Biochemist: The target is a globin domain-containing protein.

Target sequence: MPIRDVIASYGRCCVHPAFFDRFYEIFLASDPVIRPMFARTNFAKQKALLREGVSMLLMHLEGKPVGTACLDRIAETHSPKRMNVTARLYELWITSLVKTIKEFDGECTPEVEAEWRRALHAGVHYLMMQGVKAA

Starting nanobody sequence: QVQLQESGGGLVQPGGSLRLSCAASGSISSSFYMGWYRQAPGKQREQVATIFREGIAFYADSVKGRFTISRDNAKNTVYLQMNSLKPEDTAVYYCNAVRLDESYEDSESWGQGTQVTVSS

Predicted complex (target, then binder):
Amino acid sequence: MPIRDVIASYGRCCVHPAFFDRFYEIFLASDPVIRPMFARTNFAKQKALLREGVSMLLMHLEGKPVGTACLDRIAETHSPKRMNVTARLYELWITSLVKTIKEFDGECTPEVEAEWRRALHAGVHYLMMQGVKAA
Amino acid sequence: QVQLQESGGGLVQPGGSLRLSCAASGSISSSFYMGWYRQAPGKQREQVATIFREGIAFYADSVKGRFTISRDNAKNTVYLQMNSLKPEDTAVYYCNAVRLDESYEDSESWGQGTQVTVSS
Repeated sequence: MPIRDVIASYGRCCVHPAFFDRFYEIFLASDPVIRPMFARTNFAKQKALLREGVSMLLMHLEGKPVGTACLDRIAETHSPKRMNVTARLYELWITSLVKTIKEFDGECTPEVEAEWRRALHAGVHYLMMQGVKAA
Repeated sequence: QVQLQESGGGLVQPGGSLRLSCAASGSISSSFYMGWYRQAPGKQREQVATIFREGIAFYADSVKGRFTISRDNAKNTVYLQMNSLKPEDTAVYYCNAVRLDESYEDSESWGQGTQVTVSS
């Protein structure tokens, strides 16, 4: 049930062409360390990757194998030796994404926001647990 | 580098309760992700409970509804409240923290462990 509310909220955000533009505006401004990390980034490609990544995270939380396979690939590329940078990025990513969702989803109640935060943290938790298991 | 010290383990009868504490030598407010893991003799280490900096927690299926993780940033301490203890919960319990701002080599810290024994 709660995942369906998050999926509906995501759909409401994604109908706005500017949603992912606004996310990166917020994210790049969230901490001085972030903008330099994206200095050579093709943002058209990056926005497409983010759209796909959030979709796969939600599919994973629905128990769909395609979502889980995507998260497994992400976990492999986010090795434990980069955890410090990755942890900082994850927190800023979650915060920035929730902030953007609240701007674009007029139906984002405090309950929907809480379910978004739980969903995003569940995805990050899964990624981090894959790192521990690989060790 | 943050050092972690577990306490609160011991011997308890089935159905009893224990509260584990993990005291940090430095601030845990910059720890992104903290948790409790356990290892029984001859078994692999398993996640028991984890908690993100903003308080969202995740639990192993085997402990859901019985265990509660919490963090107190003012006291630099993470707790595991263990209720309705079962013999299957017998293990060494380890505290873990992953910090935001340290290099990879220093980002993860583990405590030495505290023994929990649940026996009739």

Structural biologist: Every structure here is predicted, and the binding outcomes are computed from those structures rather than measured.

Biochemist: Numbering each chain sequentially, what happens when the binder's Tyr33 goes to Phe, Ser103 to Asp and Glu108 to Val?

Structural biologist: Tyr33 in CDR1 hydrogen-bonds to target His125 and rests against Met128, while the other two, in CDR3, have no lasting contact. Predicted binding is improved, and this becomes the working design. The pose shifts, with Phe33 against target His125, Met128 and Met129, and Val108 grazing Val132. A less polar ring may suit that methionine-rich patch, though no swap is tested alone.

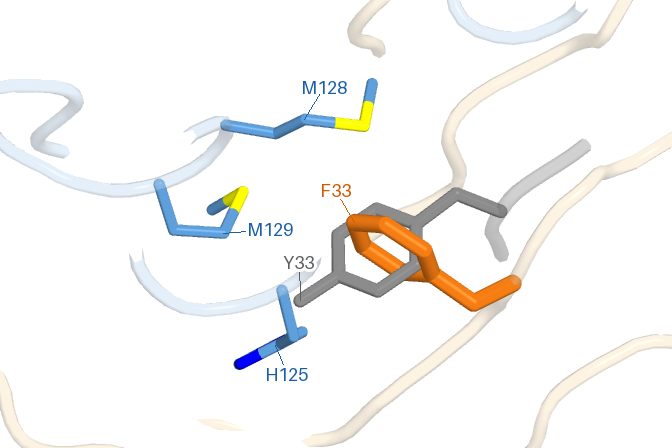
Tyr33 to Phe, with the old side chain gray, the new one orange, and target His125, Met128 and Met129 blue. Here and below, any dashes link polar atoms that lie close in one sampled model; the text goes by what most predictions agree on, which may be fewer bonds.

Biochemist: What about Glu54 to Asp, Glu102 to Tyr and Tyr104 to Asn?

Structural biologist: Glu54 in CDR2 sits near the like-charged target Glu91. In CDR3, Glu102 has no steady partner and Tyr104 leans on target Pro80. Predicted binding is reduced. Asp54 hydrogen-bonds to target His121 and Tyr102 meets Val33 and Thr86, but Asn104 loses contact, and binder Ala57 loses its backbone bond to target Arg118. Those losses may outweigh the gains.

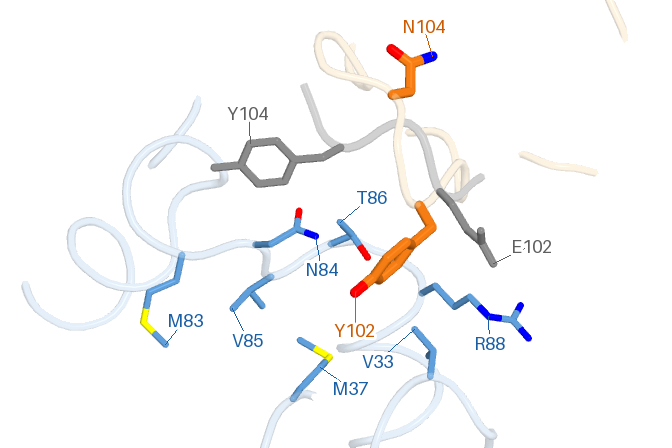
Tyr104 to Asn and Glu102 to Tyr, with target residues including Val33, Asn84 and Thr86.

Biochemist: And Phe52 to Pro with Asp101 to His?

Structural biologist: Phe52 in CDR2 lies against target His121 and His125, and Asp101 in CDR3 brushes Arg88. Predicted binding is sharply reduced, and no reliable complex emerges. Proline removes the aromatic ring and constrains the backbone, either of which could unsettle CDR2.

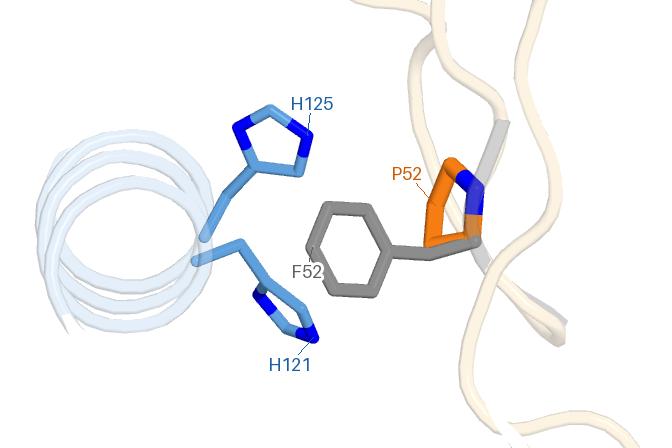
Phe52 to Pro, overlaid on the working design's pose beside target His121 and His125.

Biochemist: How do Phe52 to His, Phe58 to Val and Leu100 to Lys fare?

Structural biologist: Phe52 covers the target histidines, Phe58 in CDR2 touches target Arg118, His121 and Ala122, and Leu100 in CDR3 touches Ala87, Arg88 and Glu91. The swaps leave predicted binding greatly reduced, with no trustworthy pose. Lysine near target Arg88 could be repelled, but the cause stays unresolved.

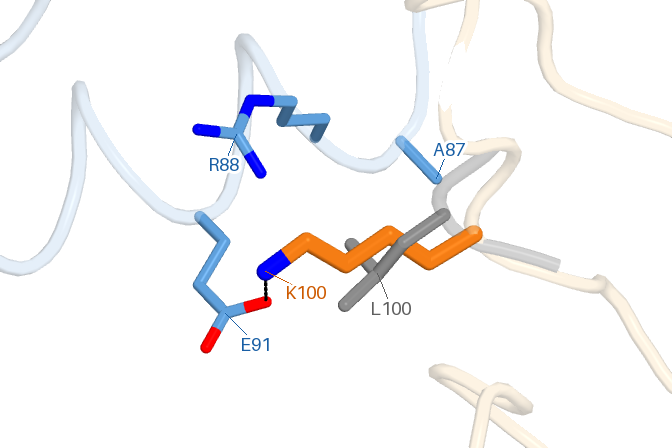
Leu100 to Lys, with target Ala87, Arg88 and Glu91.

Biochemist: Suppose Phe58 goes to Trp, Asp101 to Asn and Glu102 to Val?

Structural biologist: Phe58 lies on the target helix around Ala122, Asp101 just reaches target Arg88, and Glu102 is unengaged. Predicted binding is strongly reduced. The binder's placement becomes uncertain, so crowding by the larger tryptophan is only a guess.

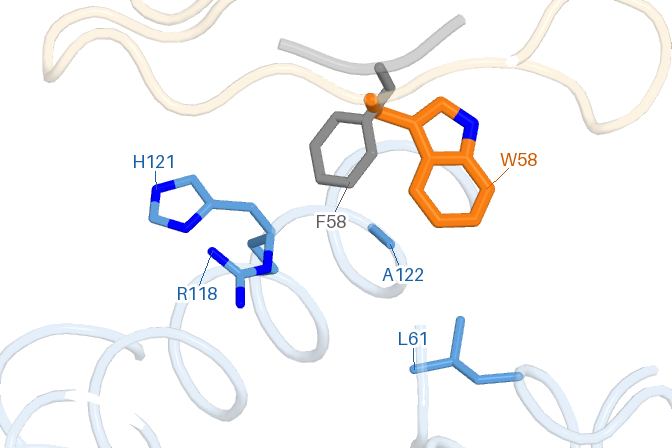
Phe58 to Trp, with target Leu61, Arg118, His121 and Ala122.

Biochemist: What comes of Phe52 to Leu and Tyr104 to Asp?

Structural biologist: Phe52 meets target His121 and His125, and Tyr104 meets Pro80. Here predicted binding is greatly reduced, without a dependable pose. Leucine keeps the hydrophobicity but may be a poor substitute for a flat ring against histidines, although losing the tyrosine could also matter.

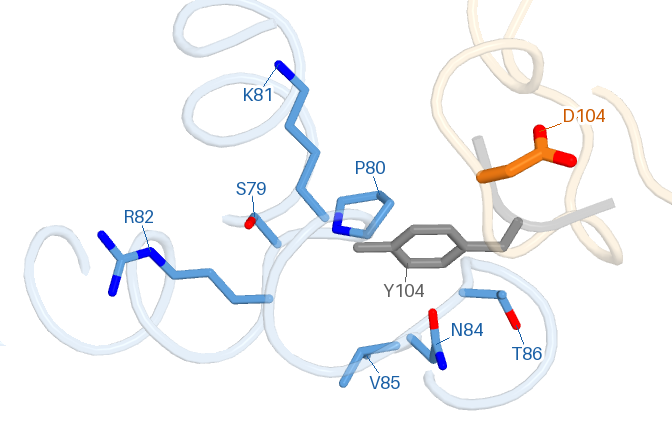
Tyr104 to Asp, with target residues including Pro80, Lys81 and Arg82.

Biochemist: What about changing Phe33 to Tyr and Phe58 to Pro?

Structural biologist: Phe33 contacts target His125, Met128 and Met129, and Phe58 contacts Arg118, His121 and Ala122. Predicted binding is reduced by a wide margin. In a shifted pose, Tyr33 hydrogen-bonds to target His121, Pro58 only skims Ala122, and binder Phe52 leaves target His125. Proline may distort its strand, though the restored hydroxyl could contribute.

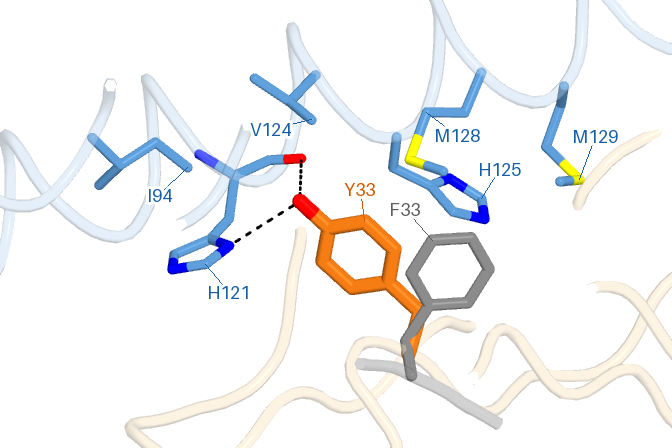
Phe33 to Tyr, with target residues including His121, His125, Met128 and Met129.

Biochemist: And Phe52 to Thr with Arg53 to Tyr?

Structural biologist: Phe52 sits on the target histidines, and its neighbor Arg53 forms a salt bridge with target Glu91. Predicted binding is severely reduced, and the complex cannot be placed reliably. Removing both the ring at 52 and the charge pair plausibly weakens CDR2's hold.

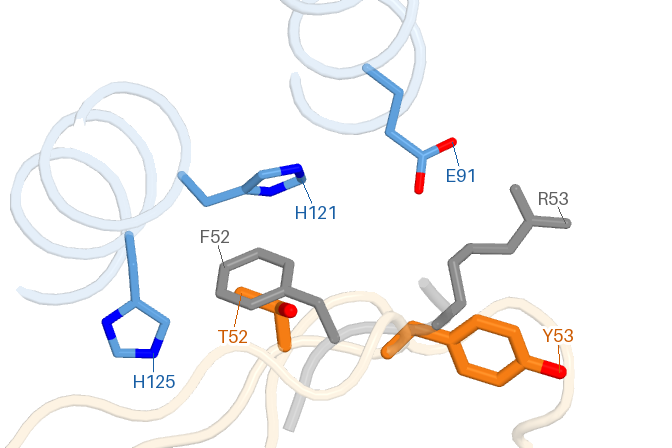
Phe52 to Thr and Arg53 to Tyr, with target Glu91, His121 and His125.

Biochemist: How about Phe52 to Gln, Val98 to Tyr and Tyr104 to Ser?

Structural biologist: Phe52 and Tyr104 touch the target's histidines and Pro80 respectively, while Val98 in CDR3 lightly meets target Ala87, Met128 and Met129. This design has much reduced predicted binding and no settled pose. Lost aromatic contacts or added bulk at 98 could be responsible.

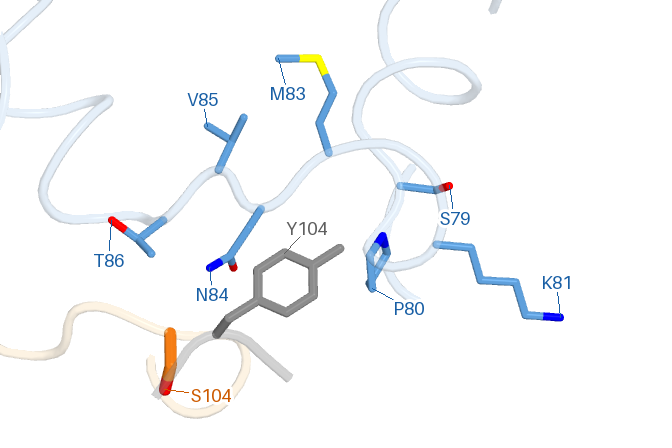
Tyr104 to Ser, with target residues including Pro80, Lys81 and Asn84.

Biochemist: What do Asp101 to Pro and Tyr104 to Arg do?

Structural biologist: Asp101 grazes target Arg88, and Tyr104 rests on Pro80. Predicted binding is heavily reduced. Pro101 keeps the light touch, but Arg104 finds no lasting partner. Losing the tyrosine contact while stiffening CDR3 may contribute, though the contacts hardly explain so large a drop.

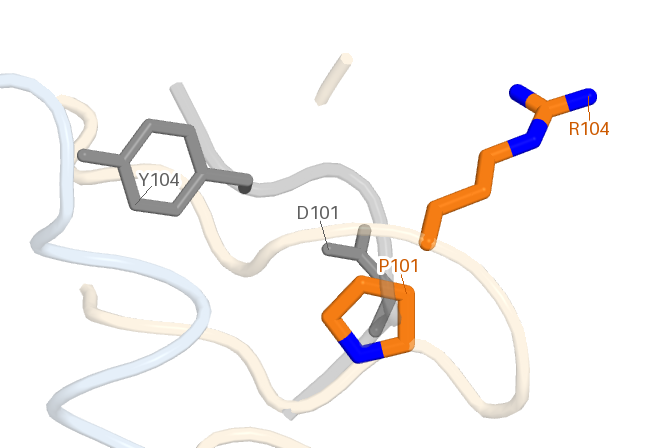
Tyr104 to Arg and Asp101 to Pro, with the earlier binder overlaid on the new pose.

Biochemist: And Ala57 to Phe with Phe58 to Tyr?

Structural biologist: Ala57 in CDR2 makes a backbone hydrogen bond to target Arg118, and Phe58 touches Arg118, His121 and Ala122. Predicted binding is greatly reduced. Phe57 only brushes target Arg118, Tyr58 has no steady contact, and binder Thr50 loses target His125. The added bulk may lift this strand off the helix.

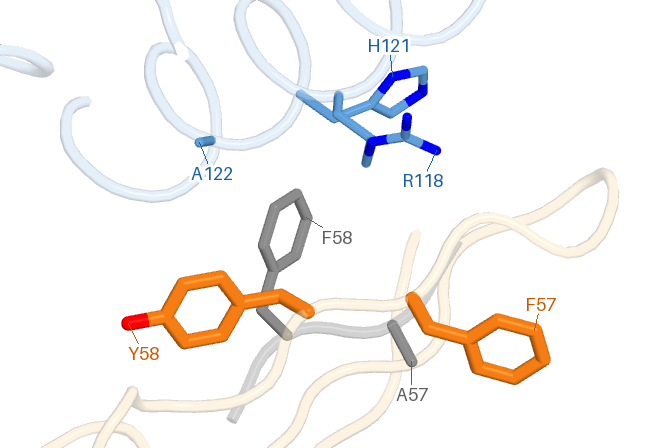
Phe58 to Tyr and Ala57 to Phe, with target Arg118, His121 and Ala122.

Biochemist: What happens with Glu54 to Asn and Phe58 to Val?

Structural biologist: Glu54 lies close to target Glu91, and Phe58 spans Arg118, His121 and Ala122. Predicted binding is improved, so both swaps join the working design. Asn54 hydrogen-bonds to target His121, Val58 sits against Ala122, and the binder's framework Tyr37 gains a hydrogen bond to target His125. Relief of charge repulsion may help, which the earlier Asp54 could not offer. Val58 also appears in a design that fares badly, so its effect cannot be separated from its companions'.

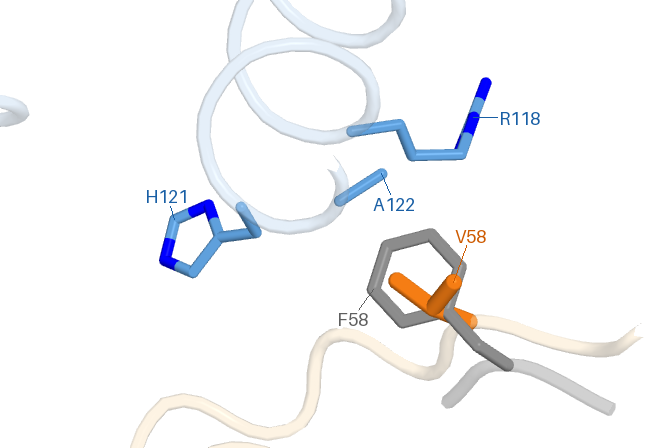
Phe58 to Val, with target Arg118, His121 and Ala122.

Biochemist: From there, what about Val58 to Ile, Asp101 to Glu and Tyr104 to His?

Structural biologist: Val58 touches target Ala122. Asp101 now forms a salt bridge with target Arg88, while Tyr104 meets Pro80, Met128 and Val132 and bonds to the Met128 backbone. Predicted binding is essentially unchanged, and the working design stays. Ile58 additionally reaches target His125, perhaps offsetting a looser Glu101 and a disengaged His104.

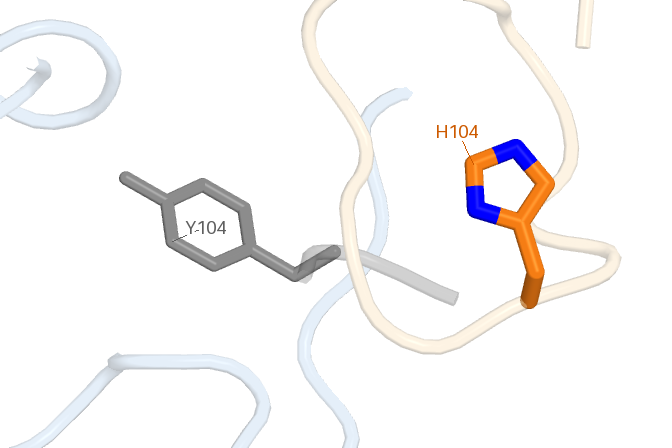
Tyr104 to His, with the earlier binder overlaid on the new pose.

Biochemist: How do Phe32 to Leu, Thr50 to Tyr and Asn54 to Leu fare?

Structural biologist: Phe32 in CDR1 nestles among target Ala87, Tyr90, Glu91, Val124 and Met128. In CDR2, Thr50 and Asn54 hydrogen-bond to target His125 and His121 respectively. Predicted binding is sharply reduced, with no credible pose. Leu54 cannot make a side-chain hydrogen bond, Tyr50 may be too large, and Leu32 may underfill its site.

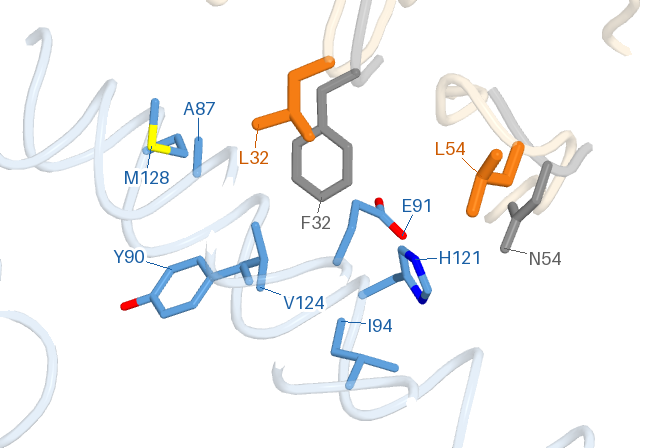
Phe32 to Leu and Asn54 to Leu, with target residues including Tyr90, His121 and Val124.

Biochemist: And Arg99 to Phe with Glu105 to Val?

Structural biologist: Both are in CDR3, where Arg99 skims target Ala87 and Glu105 has no regular partner. Predicted binding is reduced. Phe99 makes no stable contact, and Val105 only grazes target Asn84 and Thr86. The pose shifts and binder Phe32 loses target Tyr90, suggesting an indirect cost.

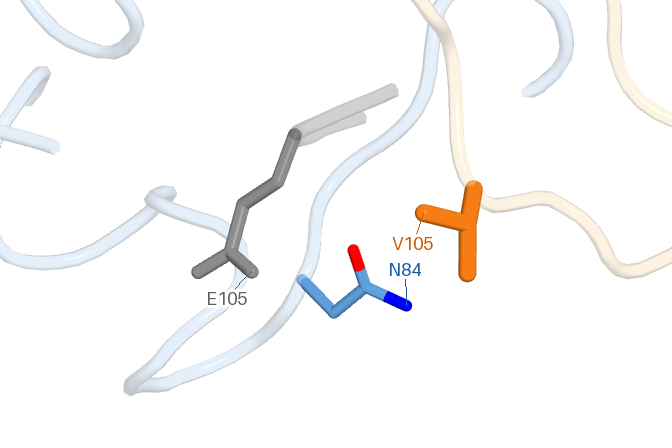
Glu105 to Val near target Asn84, with the earlier binder overlaid on the new pose.

Biochemist: What about Asp101 to Glu and Glu102 to Asp?

Structural biologist: Asp101 pairs with target Arg88, and Glu102 brushes Thr86. Although the charges are preserved, predicted binding is reduced. Neither new residue holds a contact, and binder Leu100 loses its backbone bonds to target Ala87 and Arg88. Side-chain length may tune this loop's fit, though Glu101 is tolerated in an earlier combination.

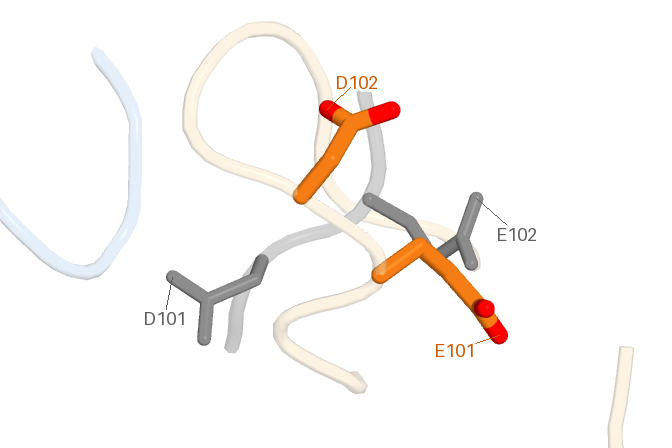
Asp101 to Glu and Glu102 to Asp, with the earlier binder overlaid on the new pose.

Biochemist: Suppose Phe32 goes to Leu, Ile56 to Tyr and Leu100 to Pro?

Structural biologist: Phe32 bridges the target helices, Ile56 in CDR2 lies along target Arg117, Arg118 and His121, and Leu100 bonds backbone to backbone with Ala87 and Arg88. Predicted binding is greatly reduced, leaving the pose uncertain. Proline lacks a backbone NH and could disrupt that pairing, but either other swap might contribute.

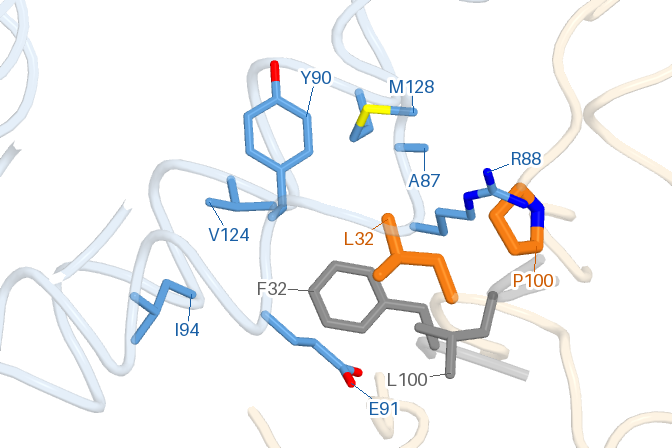
Phe32 to Leu and Leu100 to Pro, with target residues including Ala87, Arg88 and Tyr90.

Biochemist: And Phe32 to Leu, Phe52 to Tyr and Ile56 to Thr?

Structural biologist: Phe32 sits by target Tyr90 and Val124, Phe52 on His121, and Ile56 along Arg117, Arg118 and His121. Predicted binding is strongly reduced, and no convincing complex emerges. Smaller side chains at 32 and 56 may leave gaps, and the hydroxyl at 52 may fit poorly.

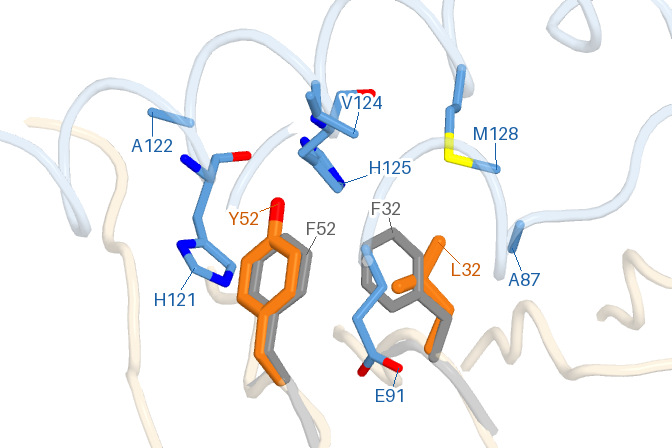
Phe32 to Leu and Phe52 to Tyr, overlaid on the working design's pose near target Ala87, His121, Val124 and His125.

Biochemist: Which design is best overall?

Structural biologist: It carries Tyr33 to Phe, Glu54 to Asn, Phe58 to Val, Ser103 to Asp and Glu108 to Val. Its predicted binding is greatly improved over the start, and its interface is modelled with confidence.

Its sequence: QVQLQESGGGLVQPGGSLRLSCAASGSISSSFFMGWYRQAPGKQREQVATIFRNGIAVYADSVKGRFTISRDNAKNTVYLQMNSLKPEDTAVYYCNAVRLDEDYEDSVSWGQGTQVTVSS

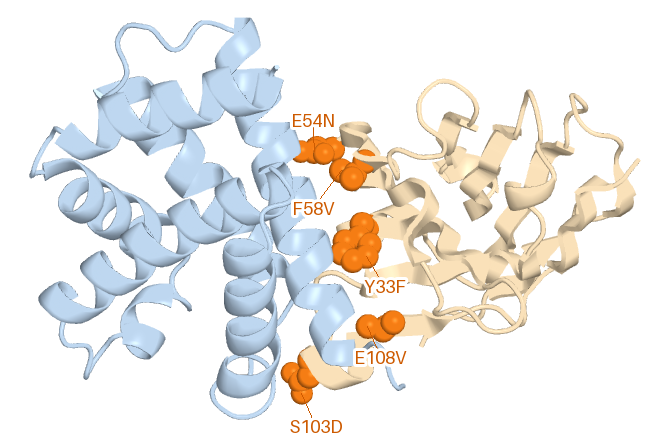
The whole final complex, with the target pale blue, the binder pale orange and the changed side chains as orange spheres.

Biochemist: So what does this target want from a binder?

Structural biologist: The predictions favor phenylalanines at binder positions 32, 33 and 52, against the target's helical face around Tyr90, His121, His125 and Met129. They favor neutral hydrogen-bonding partners for the target histidines, as in binder Tyr37, Thr50 and Asn54, and branched aliphatic side chains at 56 and 58. Binder Arg53 and Asp101 complement target Glu91 and Arg88, while binder Leu100 and Tyr104 seat CDR3.

Because the swaps come in groups, each preference is an inference. Still, the predictions argue against replacing Phe32 or Phe52, putting an acid at 54, enlarging the ring at 58, or introducing proline into the contacting segments.